Client: The target is a DUF2624 family protein from an unclassified Allobacillus: MNVNYFHQYRVVRMCQHCWSYICIKGTDYRKVDYMIKQLVRMKLAQTSPKEIVQYSQRYNIPLSMSQSEQLLDFIHTKKIDPFSEKDRSLTFSYIEKNIGRQEAINAKKLLEKLAKEYNLEHLL

The starting design is a 74-residue minibinder: SPEDMSDDELDEKILKMQREIPRMAKRMAEKLDRMVAEGFSPEEVEREKERAERELERARRVFRRLLDERMKRQ

This is the structural model for those sequences.
Amino acid sequence: MNVNYFHQYRVVRMCQHCWSYICIKGTDYRKVDYMIKQLVRMKLAQTSPKEIVQYSQRYNIPLSMSQSEQLLDFIHTKKIDPFSEKDRSLTFSYIEKNIGRQEAINAKKLLEKLAKEYNLEHLL
Amino acid sequence: SPEDMSDDELDEKILKMQREIPRMAKRMAEKLDRMVAEGFSPEEVEREKERAERELERARRVFRRLLDERMKRQ
Repeated sequence: MNVNYFHQYRVVRMCQHCWSYICIKGTDYRKVDYMIKQLVRMKLAQTSPKEIVQYSQRYNIPLSMSQSEQLLDFIHTKKIDPFSEKDRSLTFSYIEKNIGRQEAINAKKLLEKLAKEYNLEHLL
Repeated sequence: SPEDMSDDELDEKILKMQREIPRMAKRMAEKLDRMVAEGFSPEEVEREKERAERELERARRVFRRLLDERMKRQ
């Protein structure tokens, strides 16, 4: 078995985030990150409670329509930035206090699943 | 052509490719790992790697054109 070929391909696979930098040579990565964040912020601002329920069902993460409405009212009223750790912490604290601890856990899992699906984990 | 897309079509395509390009790269890397494990020759593995890299590069160029068009509209 040729160990050098194994290490070479493992490095490529393990560098998925570095792969993003390599893949877009000649583009300012800050501009790409900024653009993707803007698109996601716009999508969050336009998201309906029904869409949140649909995502929660897809990932088997229980959030009711009522809970999704309350969550989105907070997010939209406070203009939560999903890419700000402070804003995320405020949101999960709001859910825990006003909705419930399990619902805060569920919302955090939903964020993680969405971030993974849309390749956004490196931007959080 | 990106210039012919509506704003909604363009944004949807950008987000779709943001999701799909890393998945494509991961699947290609997994295929190369399987080829090594199955005893394909170094020459065969290298040919497949070069094919995968060309396919990824084409996808990145399409993505770059979508991003450039979106920036023009701002």

What does the site look like?

Consultant: It is mostly helical. The binder's first helix meets the target's hydrophobic I36 and L39 and its stretch from E117 to N119, while the second reaches target I24, V32 and M35. Both touch target Y9 and W19. All structures and outcomes here are computed predictions, and none comes from an experiment.

Client: With that design as the parent sequence, what does L15F+R64H do?

Consultant: Predicted binding is improved, and this candidate becomes the parent sequence. Binder L15, in the first helix, touches only target L39, whereas the larger F15 also reaches V40, K43 and Y118. In the second helix, H64 trades a hydrogen bond to target T27 for contact with V32. The pose shifts, and binder D11 gains a salt bridge to target K43. The phenyl ring plausibly fills its patch better, but the two changes share the credit.

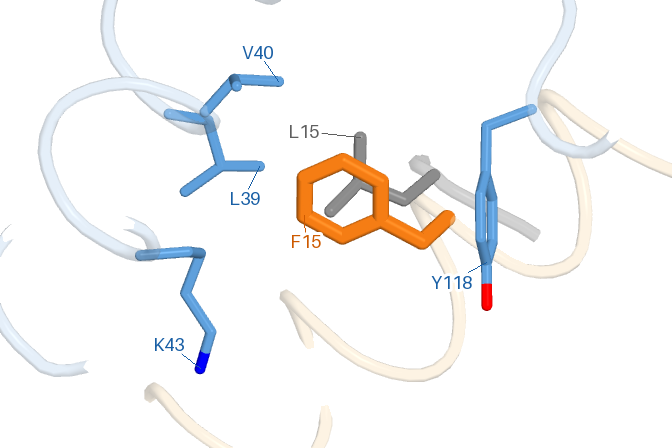
L15F beside target L39, V40, K43 and Y118, with the old side chain gray, the new one orange and target residues blue. Dashes in these pictures mark polar contacts in a single prediction; some don't hold up in repeat predictions, and the text doesn't count them.

Client: What about D33M?

Consultant: It ranks lower. In the parent sequence, D33 on the first helix has no stable partner, while methionine reaches target V12 and Q16 in a shifted pose. The added contacts do not explain the decline.

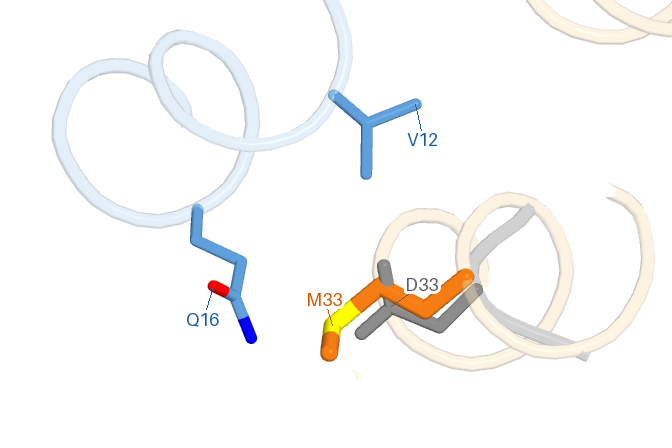
D33M near target V12 and Q16, with the old binder laid onto the new pose.

Client: How does F15Y+R19F+E57Q fare?

Consultant: Predicted binding is greatly reduced, and the binder cannot be placed reliably. R19F removes the charge that pairs with target E117, and F15Y brings a hydroxyl to a largely hydrophobic patch. Either seems a likelier cause than replacing binder E57, which only grazes target I24.

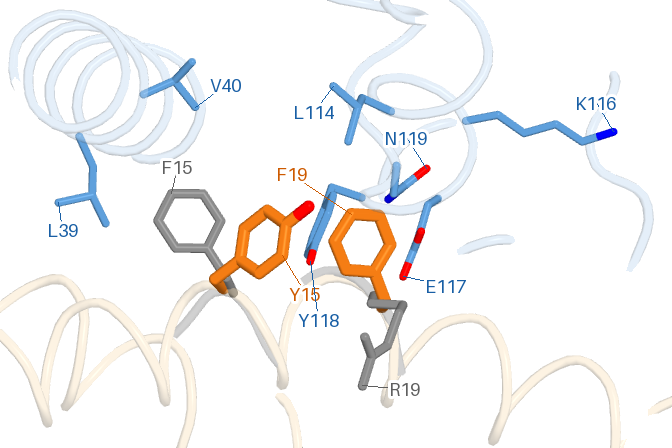
F15Y and R19F laid onto the earlier pose, near target L39, V40, E117 and Y118.

Client: And Q18L+K49A+M71E?

Consultant: Predicted binding is essentially unchanged, so the parent sequence stays. Binder Q18 hydrogen-bonds to the backbone of target Y118 and N119, while leucine lies against W19, I36 and L120. Binder A49 picks up target Q8 and Y9, and E71 still touches target M35, now setting a charge against a nonpolar side chain. Gains and costs may be cancelling.

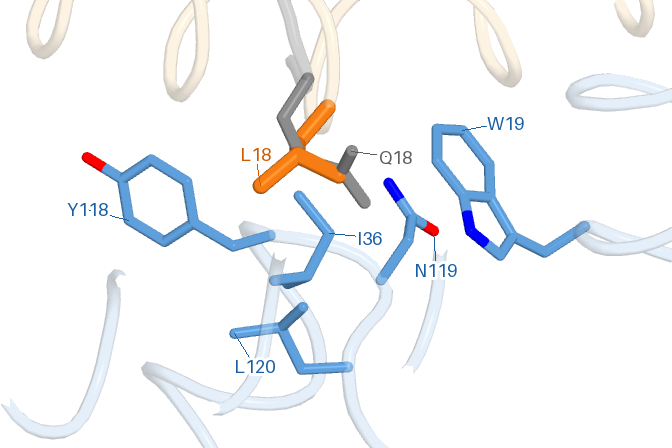
Q18L among target W19, I36, Y118, N119 and L120.

Client: What happens with R19Q+V45I?

Consultant: The modelled interaction gets much weaker. Binder Q19 swaps the salt bridge with target E117 for a hydrogen bond to its backbone, and as the pose moves, binder D11 loses its bridge to target K43. I45, on the second helix, gains target Y5 and Y9, but the lost charge pairs probably matter more.

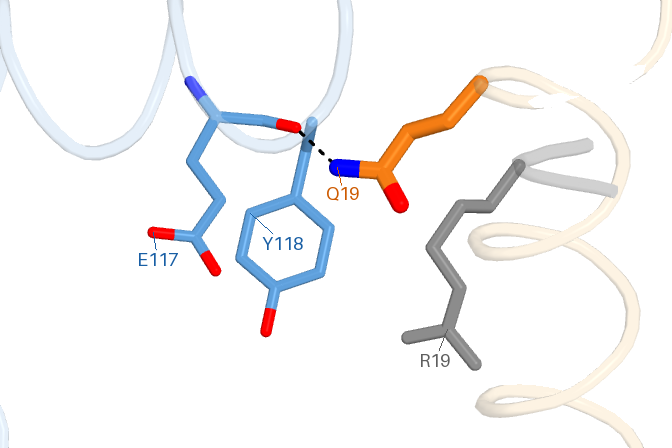
R19Q beside target E117 and Y118.

Client: What does Q18L do alone?

Consultant: Predicted affinity is higher, and the change joins the parent sequence. Leucine adds target W19 and I36 to the existing contact with L120, and its main chain hydrogen-bonds to target N119. This hydrophobic cluster seems to suit a nonpolar side chain better than an amide. It also suggests that K49A, M71E or both mask the benefit in the earlier combination.

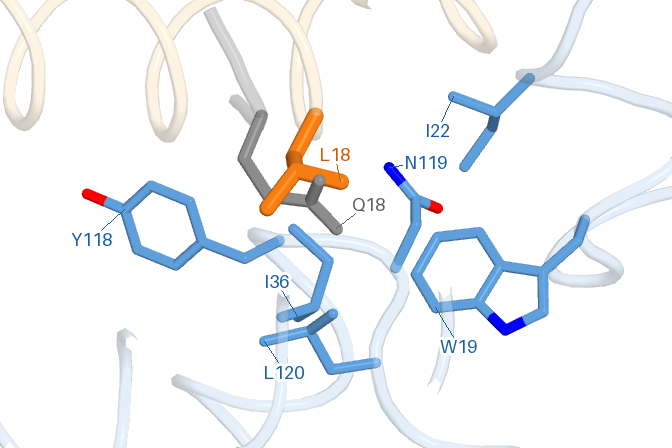
Q18L with target W19, I22, I36, Y118, N119 and L120.

Client: How about L18Q+R19Y+R60W?

Consultant: That candidate ranks far lower and has no dependable binding geometry. It gives up the leucine and the charge facing target E117. It also puts a bulky ring in place of second-helix R60, which hydrogen-bonds to the backbone of target Y21 and C23. Any of these could contribute.

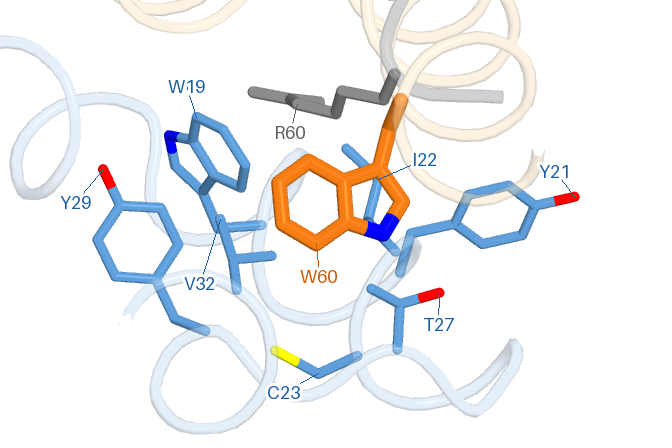
R60W near target W19, Y21, I22 and C23.

Client: And E20D+K49A+Q74M?

Consultant: The modelled interaction gets stronger, and all three changes enter the parent sequence. At the binder's C-terminus, Q74 touches only target M42, while methionine spans Q38, L39 and M42. Binder position 20 makes no lasting contact either way, and position 49 keeps target Y9. Extra hydrophobic packing by M74 is a reasonable explanation, though the pose shifts and no change is isolated.

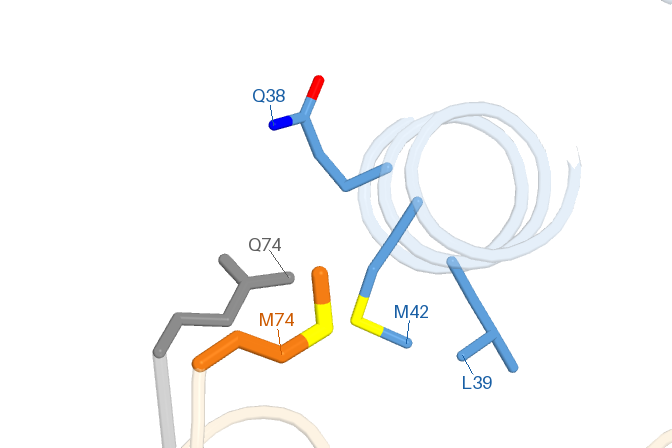
Q74M beside target Q38, L39 and M42.

Client: What comes of L18N+H64R?

Consultant: Predicted affinity is much lower. Binder N18 hydrogen-bonds to the backbone of target Y118 and N119 but loses leucine's packing with W19, I36 and L120. Binder R64 adds hydrogen bonds to target G26 and T27. Polar groups must shed water to form such bonds, which may be why they fail to replace the hydrophobic contacts.

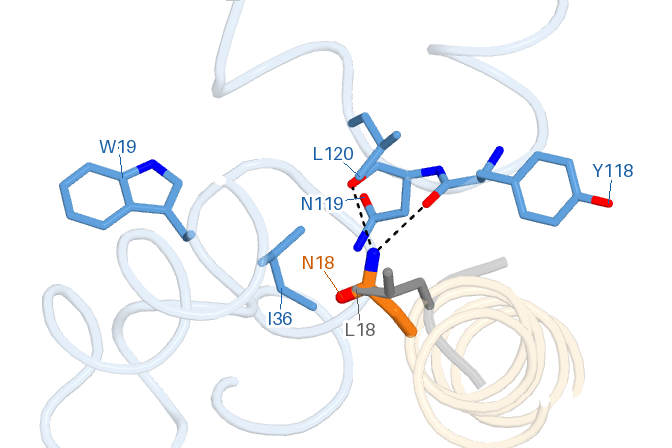
L18N among target W19, I36, Y118, N119 and L120.

Client: What about H64Q?

Consultant: It ranks about level with the parent sequence and is not kept. Histidine and glutamine both only brush target T27 and V32, so there appears to be little to gain or lose.

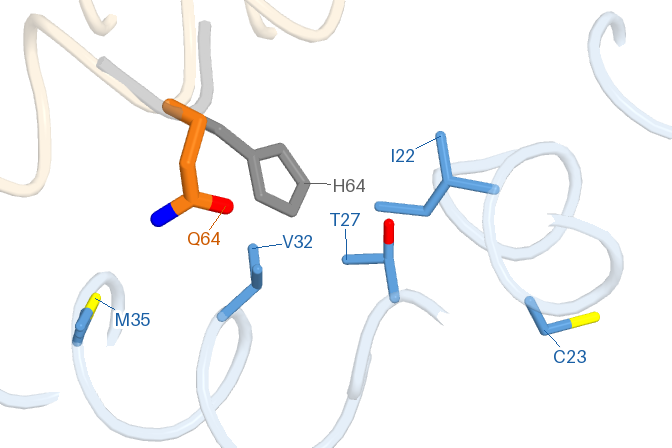
H64Q near target T27, V32 and M35.

Client: How does F15I+R19D+M71F do?

Consultant: Predicted binding is sharply reduced, with no trustworthy pose to inspect. Binder D19 would put a negative charge near target E117, where repulsion is plausible. F15I also removes the ring lying against target L39, V40 and Y118, and M71F adds bulk by target M35, so the cause may be shared.

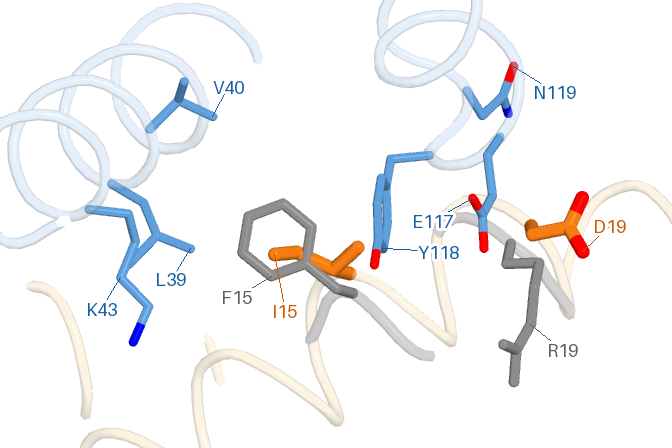
F15I and R19D with target L39, V40, K43, E117 and Y118.

Client: And P22A?

Consultant: The modelled interaction gets weaker. Binder P22, in the first helix, rests against target W19 and N119, while alanine loses W19 and only skims its neighbours. Alanine is normally the better helix former, but here the proline ring seems to supply a useful shape.

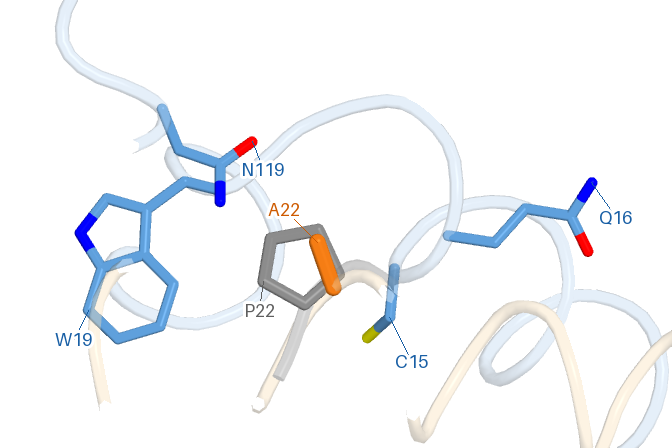
P22A near target C15, Q16, W19 and N119.

Client: What does P42R+H64Y do?

Consultant: Predicted affinity stays about the same, and neither change is retained. In the second helix, R42 loses proline's contact with target Y5, while Y64 settles more closely on target T27 and V32. The effects may offset each other, or both may be small.

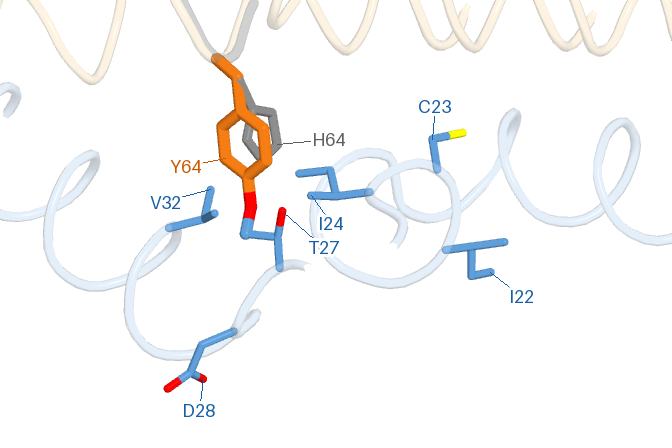
H64Y near target I24, T27, D28 and V32.

Client: How about R60K?

Consultant: Predicted binding is effectively unchanged, so R60 remains. Arginine lies against target C23 and K25, whereas lysine meets I22 and I24 and hydrogen-bonds to the backbone of Y21. This part of the target apparently accommodates either long, positive side chain.

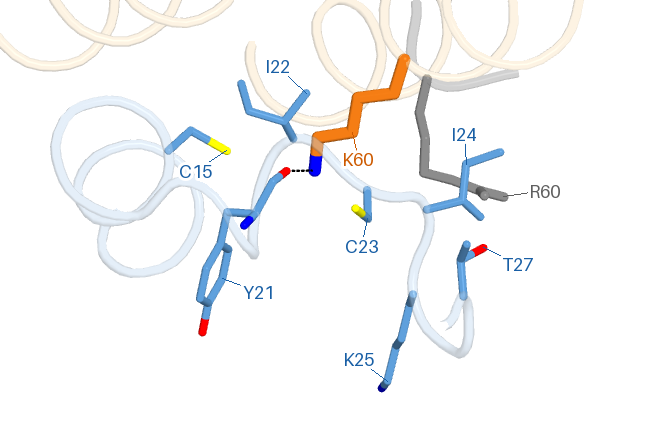
R60K beside target Y21, I22, C23, I24 and K25.

Client: And A25M+F63I?

Consultant: This candidate ranks lower. In the first helix, M25 touches the same target C15 and Q16 as alanine, and binder position 63 is peripheral with either residue. Elsewhere, binder L18 loses target L120, and binder L56 loses target V12 and C15. The longer methionine may wedge the surfaces apart, though F63I could also be responsible.

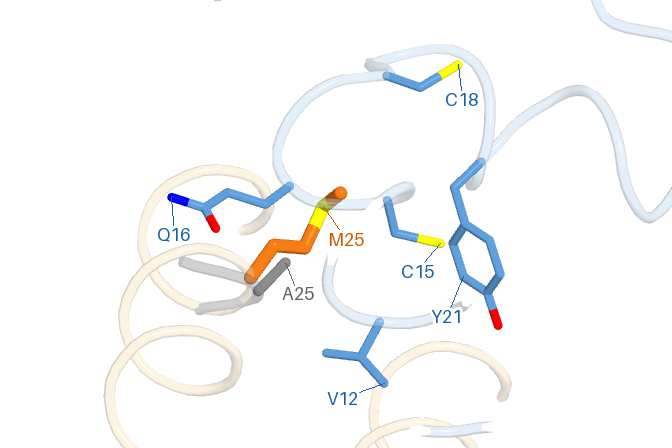
A25M near target V12, C15 and Q16.

Client: What does R19F do alone?

Consultant: Predicted affinity is far lower. Phenylalanine still lies against target E117 and Y118 but cannot form the salt bridge, and a few contacts elsewhere slip. This isolates binder position 19 and suggests that its charge matters beyond simply covering the surface.

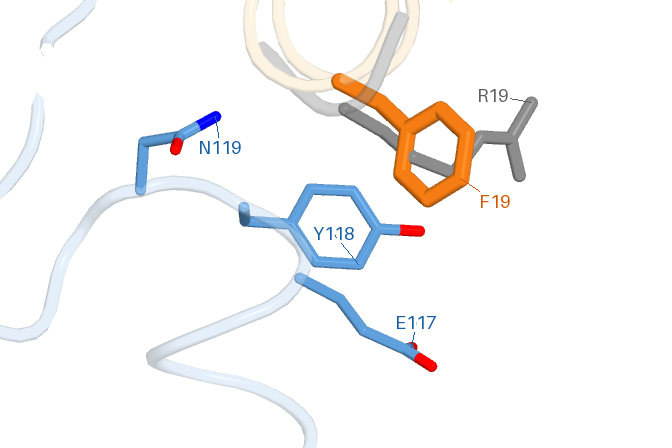
R19F beside target E117, Y118 and N119.

Client: What about F15L+H64R+M74Q?

Consultant: The modelled interaction is much weaker with these three starting residues restored. Binder L15 loses target V40, and Q74 lets go of target Q38, L39 and M42. The bridge from binder D11 to target K43 also disappears. Hydrogen bonds from binder R64 to target K25 and T27 apparently cannot make up for this.

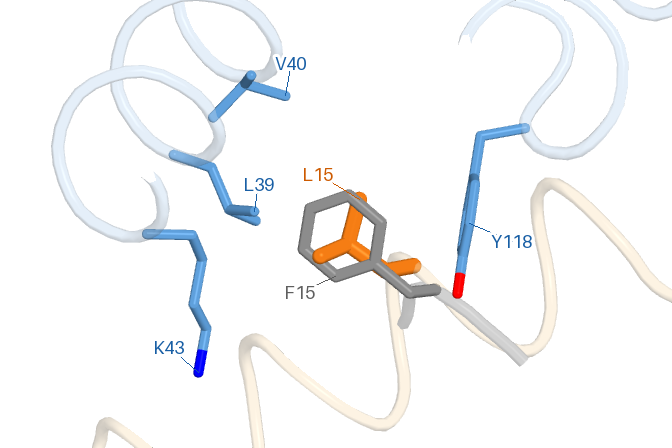
F15L beside target L39, V40, K43 and Y118.

Client: And L18A+I21M?

Consultant: Predicted binding is reduced. Binder A18 keeps the main-chain hydrogen bond to target N119 but no longer reaches W19, I36 or L120. One helical turn along, M21 gains target I22, which probably does not compensate for the space left empty.

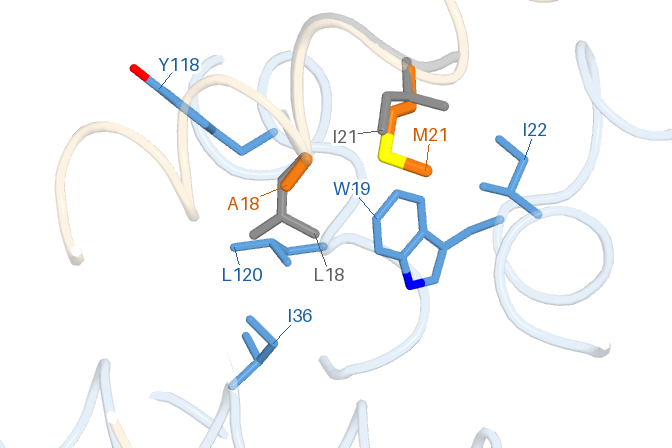
L18A and I21M among target W19, I22, I36, Y118 and L120.

Client: Which design is best overall?

Consultant: The one carrying L15F+Q18L+E20D+K49A+R64H+Q74M, which ranks far higher than the start and has a confidently predicted interface: SPEDMSDDELDEKIFKMLRDIPRMAKRMAEKLDRMVAEGFSPEEVEREAERAERELERARRVFHRLLDERMKRM

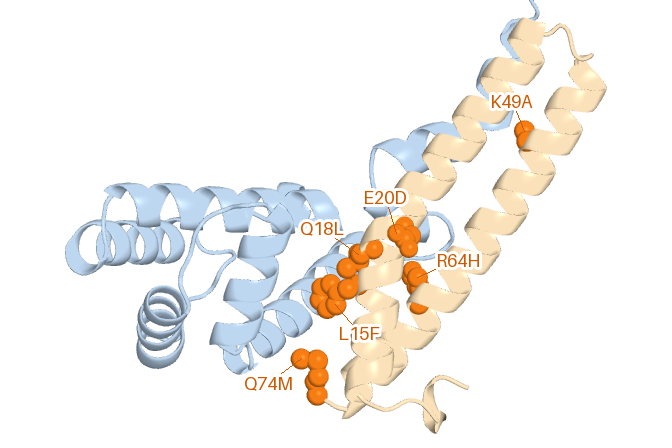
The whole final complex, with the target pale blue, the binder pale orange and side chains that differ from the start as orange spheres.

Client: What does this target want from a binder?

Consultant: The predictions favor hydrophobic packing flanked by charge pairs. The clearest cases, each backed by a single change, are binder L18 against target W19, I36 and L120, binder R19 paired with target E117, and binder P22 against target W19. They also favor an aromatic F15 on target L39, V40 and Y118 and a flexible, nonpolar M74 by target L39 and M42, although that evidence comes from combined changes. In the final model, binder D11 and D33 add salt bridges to target K43 and R13, respectively.

There is more freedom in the second helix, where position 60 accepts lysine and position 64 accepts glutamine. The predictions argue against losing the positive charge at binder position 19, making 18 polar or tiny, replacing P22 with alanine or D33 with methionine, and possibly enlarging A25.